# Reshaping a nanobody against a DUF493 domain protein

The target, a DUF493 domain-containing protein from unclassified Candidatus Omnitrophota: MSERLPSVPKLQFPIICHYRIIAVNRNEISVDIESVLKKFEVKTKLQDGNKSNKSNYLSFGVDINVKSKEEMCKVNSDLLNVEGVKMVL

The starting nanobody: EVQLVESGGGLVQAGGSLRLFCAASGFTLSTAHTAWLRQAPGKRREWVALIYDDGDTLYADSVKDRFTISRDNAKNTVSLQMNSLKPEDTAIYFCARESYGYLALWGQGTQVTVSS

In silico complex, binder last:
């Protein structure tokens, strides 16, 4: 089970999940991420975070109201399928 | 067989410094992306710092310029140097390794308590 926590407590949906997305620093990376997010109930707009020390990576933050375990998994997989997304924390 | 073990936690005065260590066994850290995270009582776990296999580093806003993540390939350890510590830095600190886009392998955590 690939979750962002070492143990996942019993979850009661819907819940607001706080995502940190780590991606390569490329043109239109935020646009491509936002395109995926349109499928979900976003509670905060995609927030630009820090750039890595060598500028190879960017972080982004977003809060999503997740309706089920199945949707939680789909958020993770859809984000990781964006070219250049390396991690969803 | 494969594990991460944190150490170096303790009680420190505000404004002080502390160095945490994360030792890996069963795999080589230089080929992995490794993160530090923390969880304060009653709060969600939050990401703190990340070091990539290529050596690039990334920090959360709350710790940028105060904390430094580094890797010692000879000792197969990742460390977190924490300077200018504040009471809000009080938390259990975990190191974790990325697998397939997720943080999948976790240590047991080490407690850091910053007193005023």
């Amino acid at each position: 089970m690939s979750e962002r926590l070492p143990s996942v407590p019993k979850l009661q949906f819907p819940i607001i999940c706080h995502y940190r997305i780590i991606a390569v620093n490329r043109n239109e990376i935020s646009v491509d991420i936002e395109s995926v997010l349109k499928k979900f109930e976003v509670k905060t707009k995609l927030q630009d975070g820090n750039k890595s020390n060598k500028s190879n990576y960017l972080s982004f933050g977003v809060d999503i109201n997740v309706k089920s375990k199945e949707e939680m998994c789909k958020v993770n997989s859809d984000l990781l399928n964006v070219e250049g997304v390396k991690m969803v924390l | 067989e494969v594990q991460l073990v944190e150490s170096g936690g303790g009680l420190v005065q505000a404004g002080g410094s502390l160095r945490l260590f994360c030792a890996a066994s069963g795999f080589t850290l230089s080929t992995a992306h490794t993160a530090w995270l923390r969880q304060a009582p009653g709060k969600r776990r939050e990401w703190v710092a990340l070091i990539y296999d290529d050596g690039d580093t990334l920090y959360a806003d709350s710790v940028k310029d105060r904390f430094t993540i580094s890797r010692d390939n000879a000792k197969n350890t990742v460390s977190l140097q924490m300077n200018s510590l504040k009471p809000e830095d009080t938390a259990i600190y975990f190191c974790a390794r990325e697998s397939y886009g997720y943080l999948a392998l976790w240590g047991q955590g080490t407690q850091v308590t910053v007193s005023s």

The site spanned the target's strand residues Arg20, Ile22, Tyr57, Met87, Val88 and Leu89, flanked by a polar loop from Asn50 to Asn56 and by helical Asn76 and Leu80. The nanobody's CDR2 faced the loop and neighboring strands, while CDR3 lay toward the helix. Numbering is sequential along each chain, without an antibody scheme.

All structures and effects on binding were computed, not measured. Each variant was compared with its parent, the best design up to that point.

## Y52E/L103Y

The binder's Tyr52, in CDR2, rested on target Ile22, Tyr57 and Met87, and Leu103, in CDR3, on target Leu89. With Y52E/L103Y, predicted engagement was severely impaired. No reliable complex emerged. A charge on a greasy surface and an oversized ring were both plausible causes.

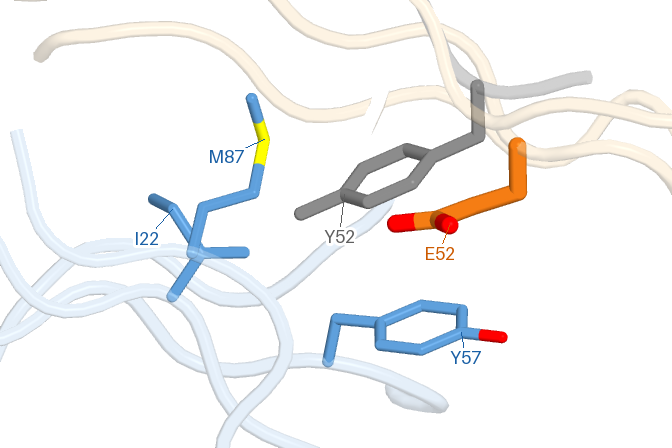
Y52E near target Ile22, Tyr57 and Met87, with the old side chain gray, the new one orange and target residues blue. Here and below, any dashes link polar atoms that lie close in one sampled model; the text goes by what most predictions agree on, which may be fewer bonds.

## Y100G/Y102L

In CDR3, Tyr100 only grazed target Leu80, while Tyr102 lay against target Asn76 and Leu80. The mutant looked like an improvement in the prediction and became the parent. Gly100 remained marginal, but Leu102 kept the helix contacts and added target Val88. Leucine may have fitted better between helix and strand, though glycine could also have relaxed the loop.

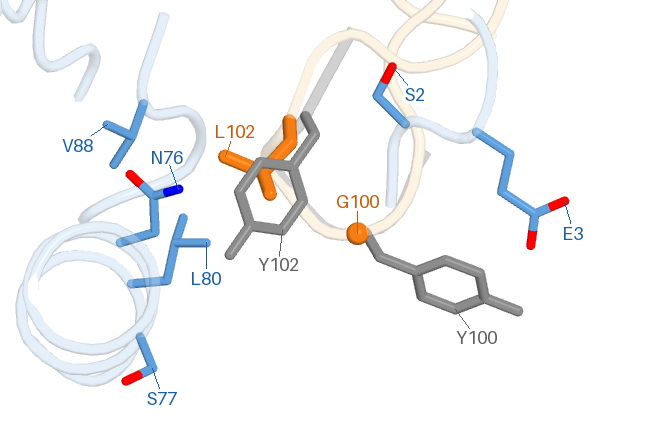
Y102L and Y100G near target Asn76, Leu80 and Val88.

## A32Y

Ala32, in CDR1, had no consistent contact with the target. A32Y was expected to weaken binding and was dropped. The tyrosine found no steady partner either, so the contacts did not explain the loss.

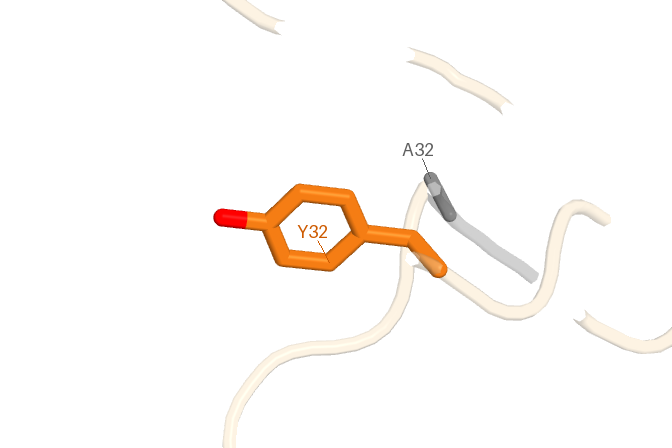
A32Y, with no target residue close enough to draw.

## D56H/Y59Q

CDR2's Asp56 hydrogen-bonded to target Ser52 and Asn56 and to the backbone of Asn53, Lys54 and Asn56. Binder Tyr59 bonded to target Asn50 through its own backbone. With D56H/Y59Q, modelled engagement was impaired, and the parent stayed.

Gln59 kept its bond, but His56 merely leaned on target Ser55. The pose shifted, and binder Asp54 and Thr57 lost their bonds to target Tyr57 and Asn53. Histidine probably could not replace a compact carboxylate accepting hydrogen bonds from around the loop.

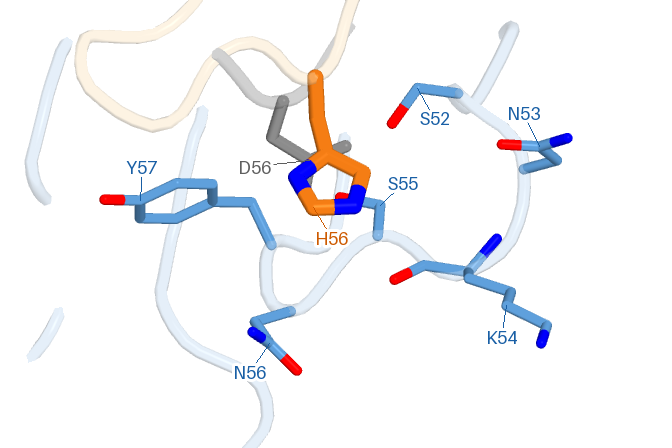
D56H beside the target stretch from Ser52 to Tyr57.

## T57Q

The binder's Thr57 shared a backbone-to-backbone hydrogen bond with target Asn53. T57Q looked like a wash in the model and was not kept. Glutamine preserved that bond and added another to Asn53, perhaps gaining little because an exposed amide bonds just as readily to water.

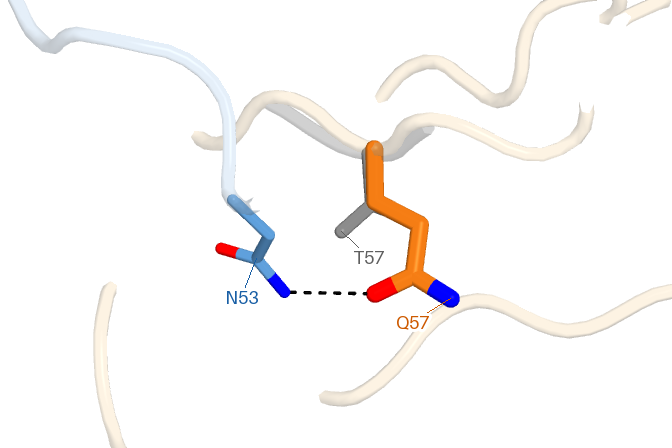
T57Q beside target Asn53.

## Y52V/G101L

Binder Tyr52 now touched target Ile22 and Tyr57, and CDR3's Gly101 paired its backbone with that of target Val88. Y52V/G101L was expected to weaken binding and was set aside. In a shifted pose, Val52 reached only Tyr57 and Leu101 had no steady contact. Valine may have been too short, and leucine may have obstructed the backbone pairing.

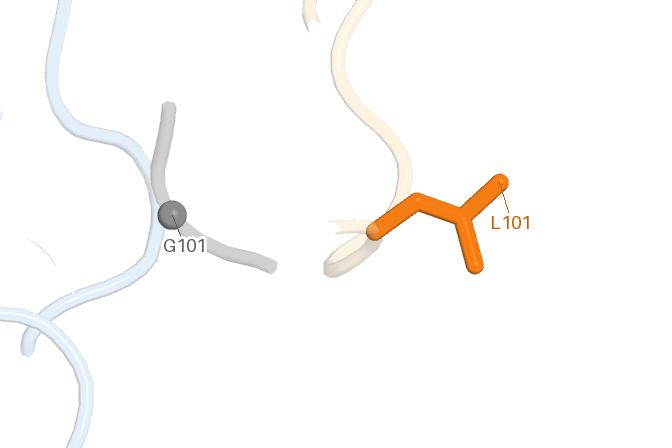
G101L with the parent laid onto the new pose and no target residue close enough to draw.

## G55L/G101S

CDR2's Gly55 brushed target Lys54, while Gly101 held the bond to target Val88. With G55L/G101S, predicted engagement fell sharply, and the parent stayed. The model could not place this variant reliably. Glycine permits tight approaches and unusual backbone angles, and either loop might have needed that.

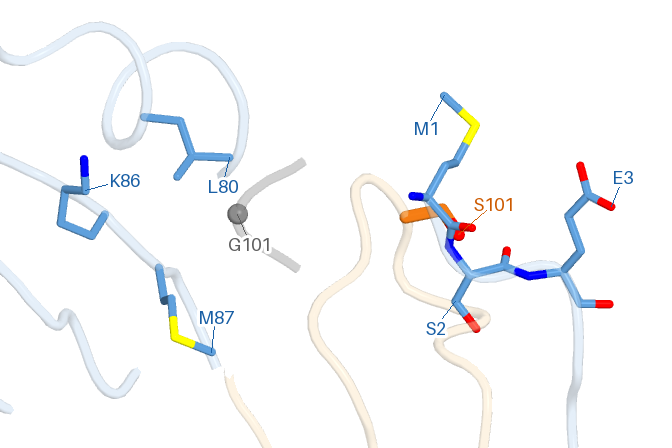
G101S laid onto the parent's pose, near target Leu80, Lys86 and Met87.

## Y59P/G101Y

Binder Tyr59 and Gly101 both used their backbones, bonding to target Asn50 and Val88 respectively. Honestly, this mutant looked like a large step backward in the prediction. Its placement was uncertain, and it was discarded. Proline, which lacks an amide hydrogen, could have disturbed the CDR2 strand, while tyrosine could have crowded CDR3's close approach.

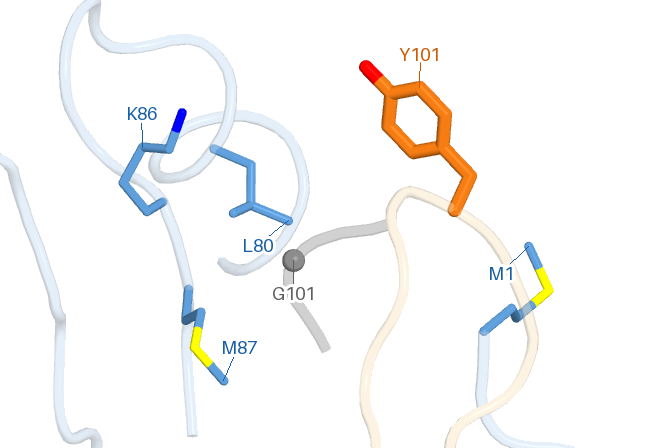
G101Y laid onto the parent's pose, near target Leu80, Lys86 and Met87.

## H33P

His33, in CDR1, sat against target Met87. H33P was expected to improve binding and was carried forward. Proline kept that contact, while binder Leu58 traded target Asn50 and Lys51 for Tyr57. A small nonpolar ring probably suited the methionine and may have stiffened CDR1.

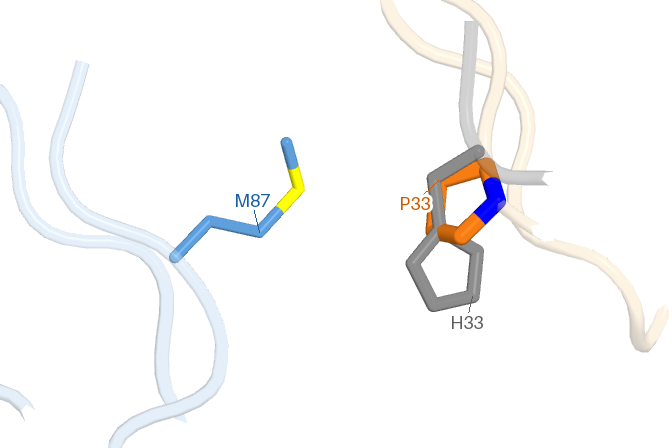
H33P against target Met87.

## L103W

Binder Leu103 now contacted target Met87 and Leu89. With L103W, modelled engagement was badly impaired, and leucine stayed. No dependable complex was found, suggesting that this spot could not accommodate an indole.

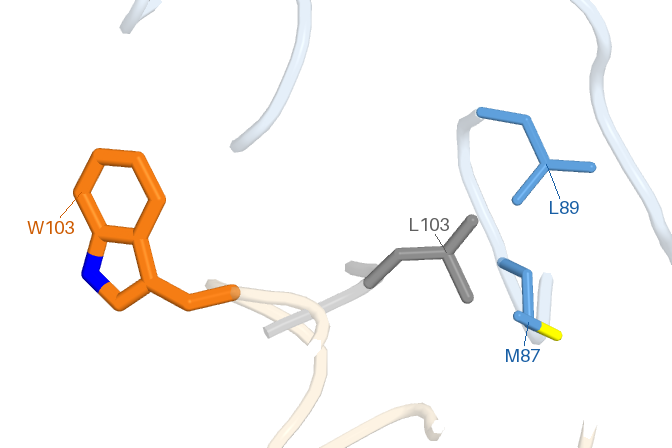
L103W laid onto the parent's pose, near target Met87 and Leu89.

## L50F

CDR2's Leu50 bridged target Ile22 and Met87. L50F looked like a step backward in the model and was dropped. Phenylalanine kept both contacts and reached target Leu89, but binder Leu58 moved from target Tyr57 to Asn50. The extra bulk may have disturbed the neighboring packing.

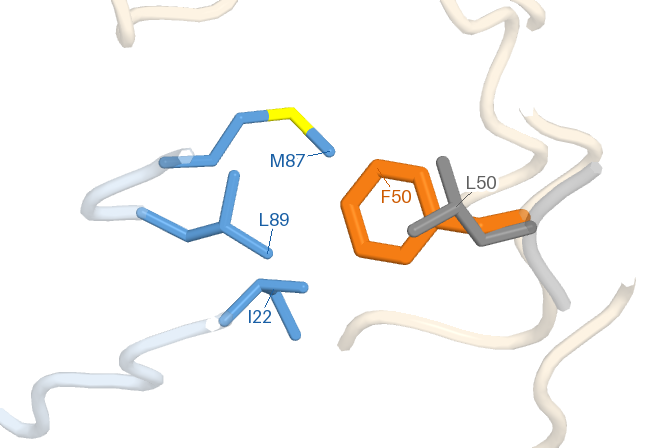
L50F among target Ile22, Met87 and Leu89.

## P33Y

The parent's Pro33 rested on target Met87. P33Y was expected to weaken binding greatly, so proline stayed. Tyrosine added target Lys86, yet binder Leu58 again left target Tyr57. The large ring probably wedged the surfaces out of their best fit.

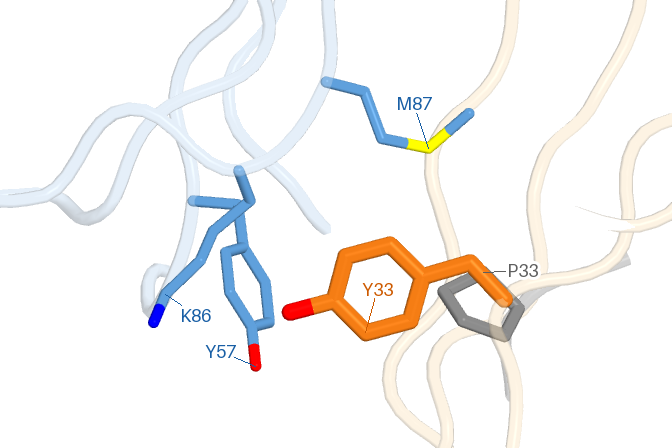
P33Y near target Tyr57, Lys86 and Met87.

## L50H/T57I

Binder Leu50 covered target Ile22 and Met87, and Thr57 paired with the backbone of target Asn53. With L50H/T57I, predicted engagement was impaired, and neither substitution was kept.

Ile57 retained the bond and leaned on Asn53, but His50 hardly reached its partners. The pose shifted, binder Pro33 left Met87, and binder Arg44 and Asp54 lost hydrogen bonds to target His18 and Tyr57. A polar ring was probably a poor match for this hydrophobic patch.

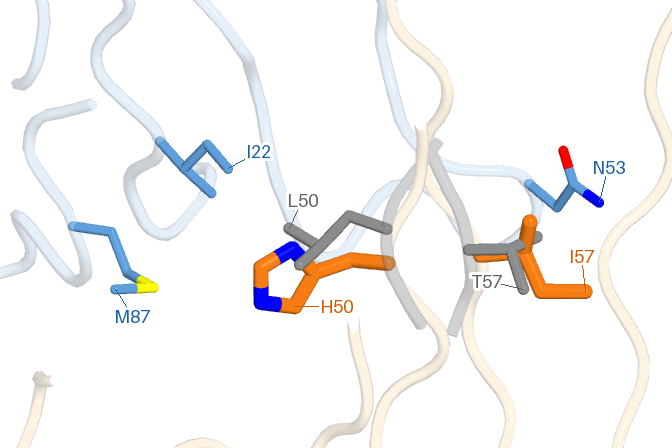
T57I and L50H near target Ile22, Asn53 and Met87.

## P33W

Binder Pro33 touched only target Met87. The P33W mutant looked like a major step backward in the prediction and was discarded. Tryptophan spread over target Ile22, Tyr57, Lys86 and Met87, while binder Leu58 lost Ile22 and Tyr57. As with tyrosine, the added contacts seemed to come at a neighbor's expense.

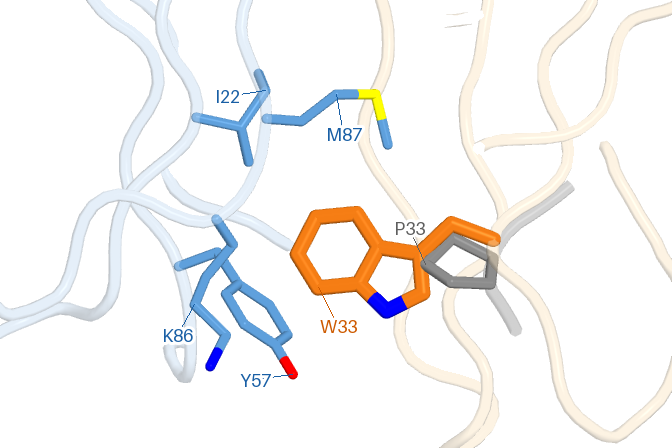
P33W among target Ile22, Tyr57, Lys86 and Met87.

## L50H/L102Y

Binder Leu50 lay on target Ile22 and Met87, and Leu102 on target Leu80 and Val88. L50H/L102Y was expected to weaken binding, and the parent stayed. Both new rings made only glancing contacts. The losses at binder Pro33, Arg44 and Asp54 matched those in L50H/T57I, pointing to the shared histidine, though the restored tyrosine may have contributed.

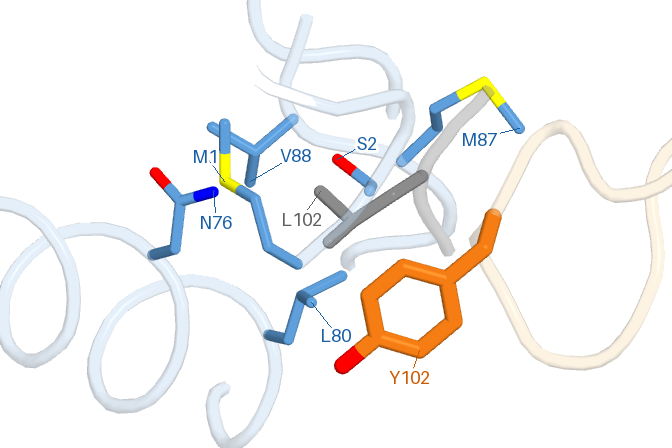
L102Y near target Asn76, Leu80, Met87 and Val88.

## T34V/Y52M

CDR1's Thr34 had no steady target contact, while binder Tyr52 now touched target Tyr57, Lys86 and Met87. With T34V/Y52M, predicted engagement was enhanced, and this became the parent. Met52 contacted target Ile22, Tyr57 and Met87, its flexible chain perhaps following the hydrophobic surface more closely. Val34 still had no partner but might have helped the nanobody's internal packing, so the credit could not be divided.

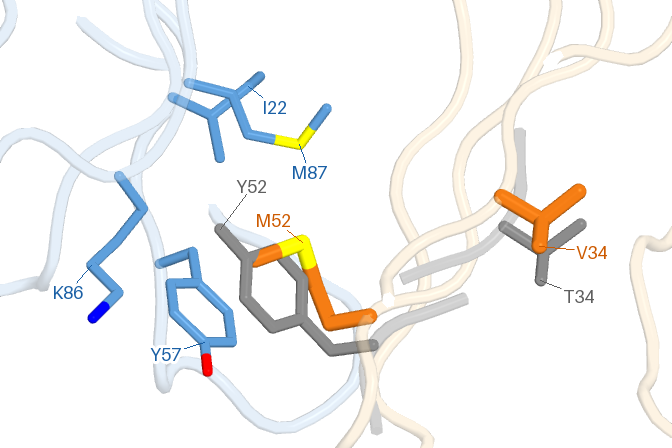
Y52M and T34V near target Ile22, Tyr57, Lys86 and Met87.

## L50R/L58D

In CDR2, Leu50 contacted target Ile22 and Met87, and Leu58 lay on target Ile22, Ser52 and Tyr57. This mutant looked far worse in the model and was dropped. Arg50 kept only Ile22, Asp58 just skimmed target Asn50, and the shifted pose cost binder Asp56 part of its hydrogen-bond network. The charges likely broke up the hydrophobic cover over Ile22.

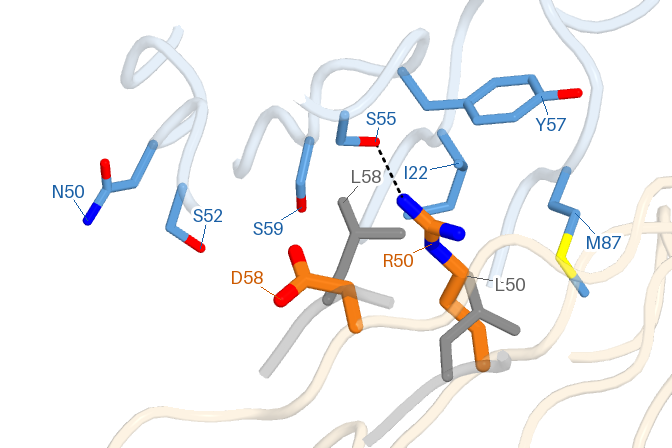
L50R and L58D near target Ile22, Asn50, Tyr57 and Met87.

## D54N/L103G

CDR2's Asp54 hydrogen-bonded to target Tyr57, and binder Leu103 rested on target Leu89. D54N/L103G was expected to weaken binding severely and was not kept. Asn54 preserved its contacts, but Gly103 had no steady partner, and in the shifted pose binder Leu102 lost target Asn76, Leu80 and Val88. Removing the leucine probably unseated CDR3, although the lost charge was not tested separately.

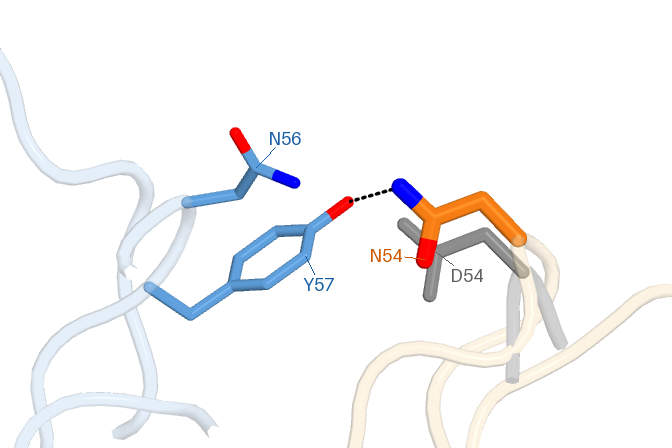
D54N beside target Asn56 and Tyr57.

## D56S/L58P

Binder Asp56 anchored the target's polar loop, and Leu58 touched target Ile22, Ser52 and Tyr57. With D56S/L58P, predicted engagement was greatly impaired, and the parent stayed. The nanobody adopted a different pose, with Ser56 making no steady contact and Pro58 keeping only Tyr57. Serine was probably too short to sustain the network, and proline may have distorted the strand.

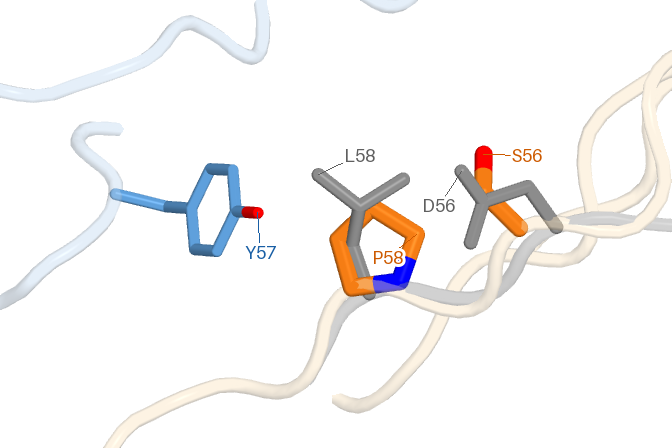
D56S and L58P near target Tyr57, with the parent laid onto the new pose.

## What this target wants

The best design carried H33P/T34V/Y52M/Y100G/Y102L. It had a confidently modelled interface and was predicted to bind far better than the start.

Its sequence: EVQLVESGGGLVQAGGSLRLFCAASGFTLSTAPVAWLRQAPGKRREWVALIMDDGDTLYADSVKDRFTISRDNAKNTVSLQMNSLKPEDTAIYFCARESGGLLALWGQGTQVTVSS

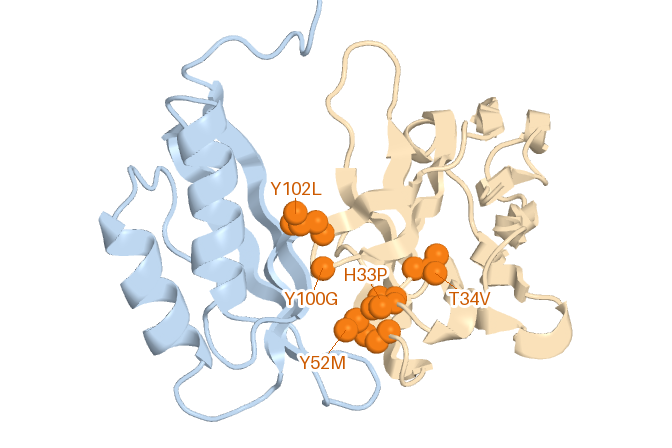
The final complex, with the target pale blue, the binder pale orange and side chains differing from the start as orange spheres.

The predictions favored moderately sized nonpolar side chains over the target's strands: binder Pro33, Leu50, Met52 and Leu58 across target Ile22, Tyr57 and Met87, and binder Leu103 on target Leu89. Binder Leu102 linked target Asn76 and Leu80 to Val88. Framework Trp47, never varied, covered target Arg20 and Leu89.

At the edges, the predictions favored keeping binder Asp56 to grip the polar loop, a hydrogen-bonding partner at binder position 54 for target Tyr57, and Gly101 for backbone pairing with target Val88. The evidence for these came from paired substitutions and was less direct. Binder position 57 bonded through its backbone and tolerated glutamine.

The predictions disfavored large aromatics at binder positions 33, 50 and 103, even where they added contacts. Variants that put polar or charged groups on the hydrophobic patch, or stripped the side chain from position 103, also fared worse.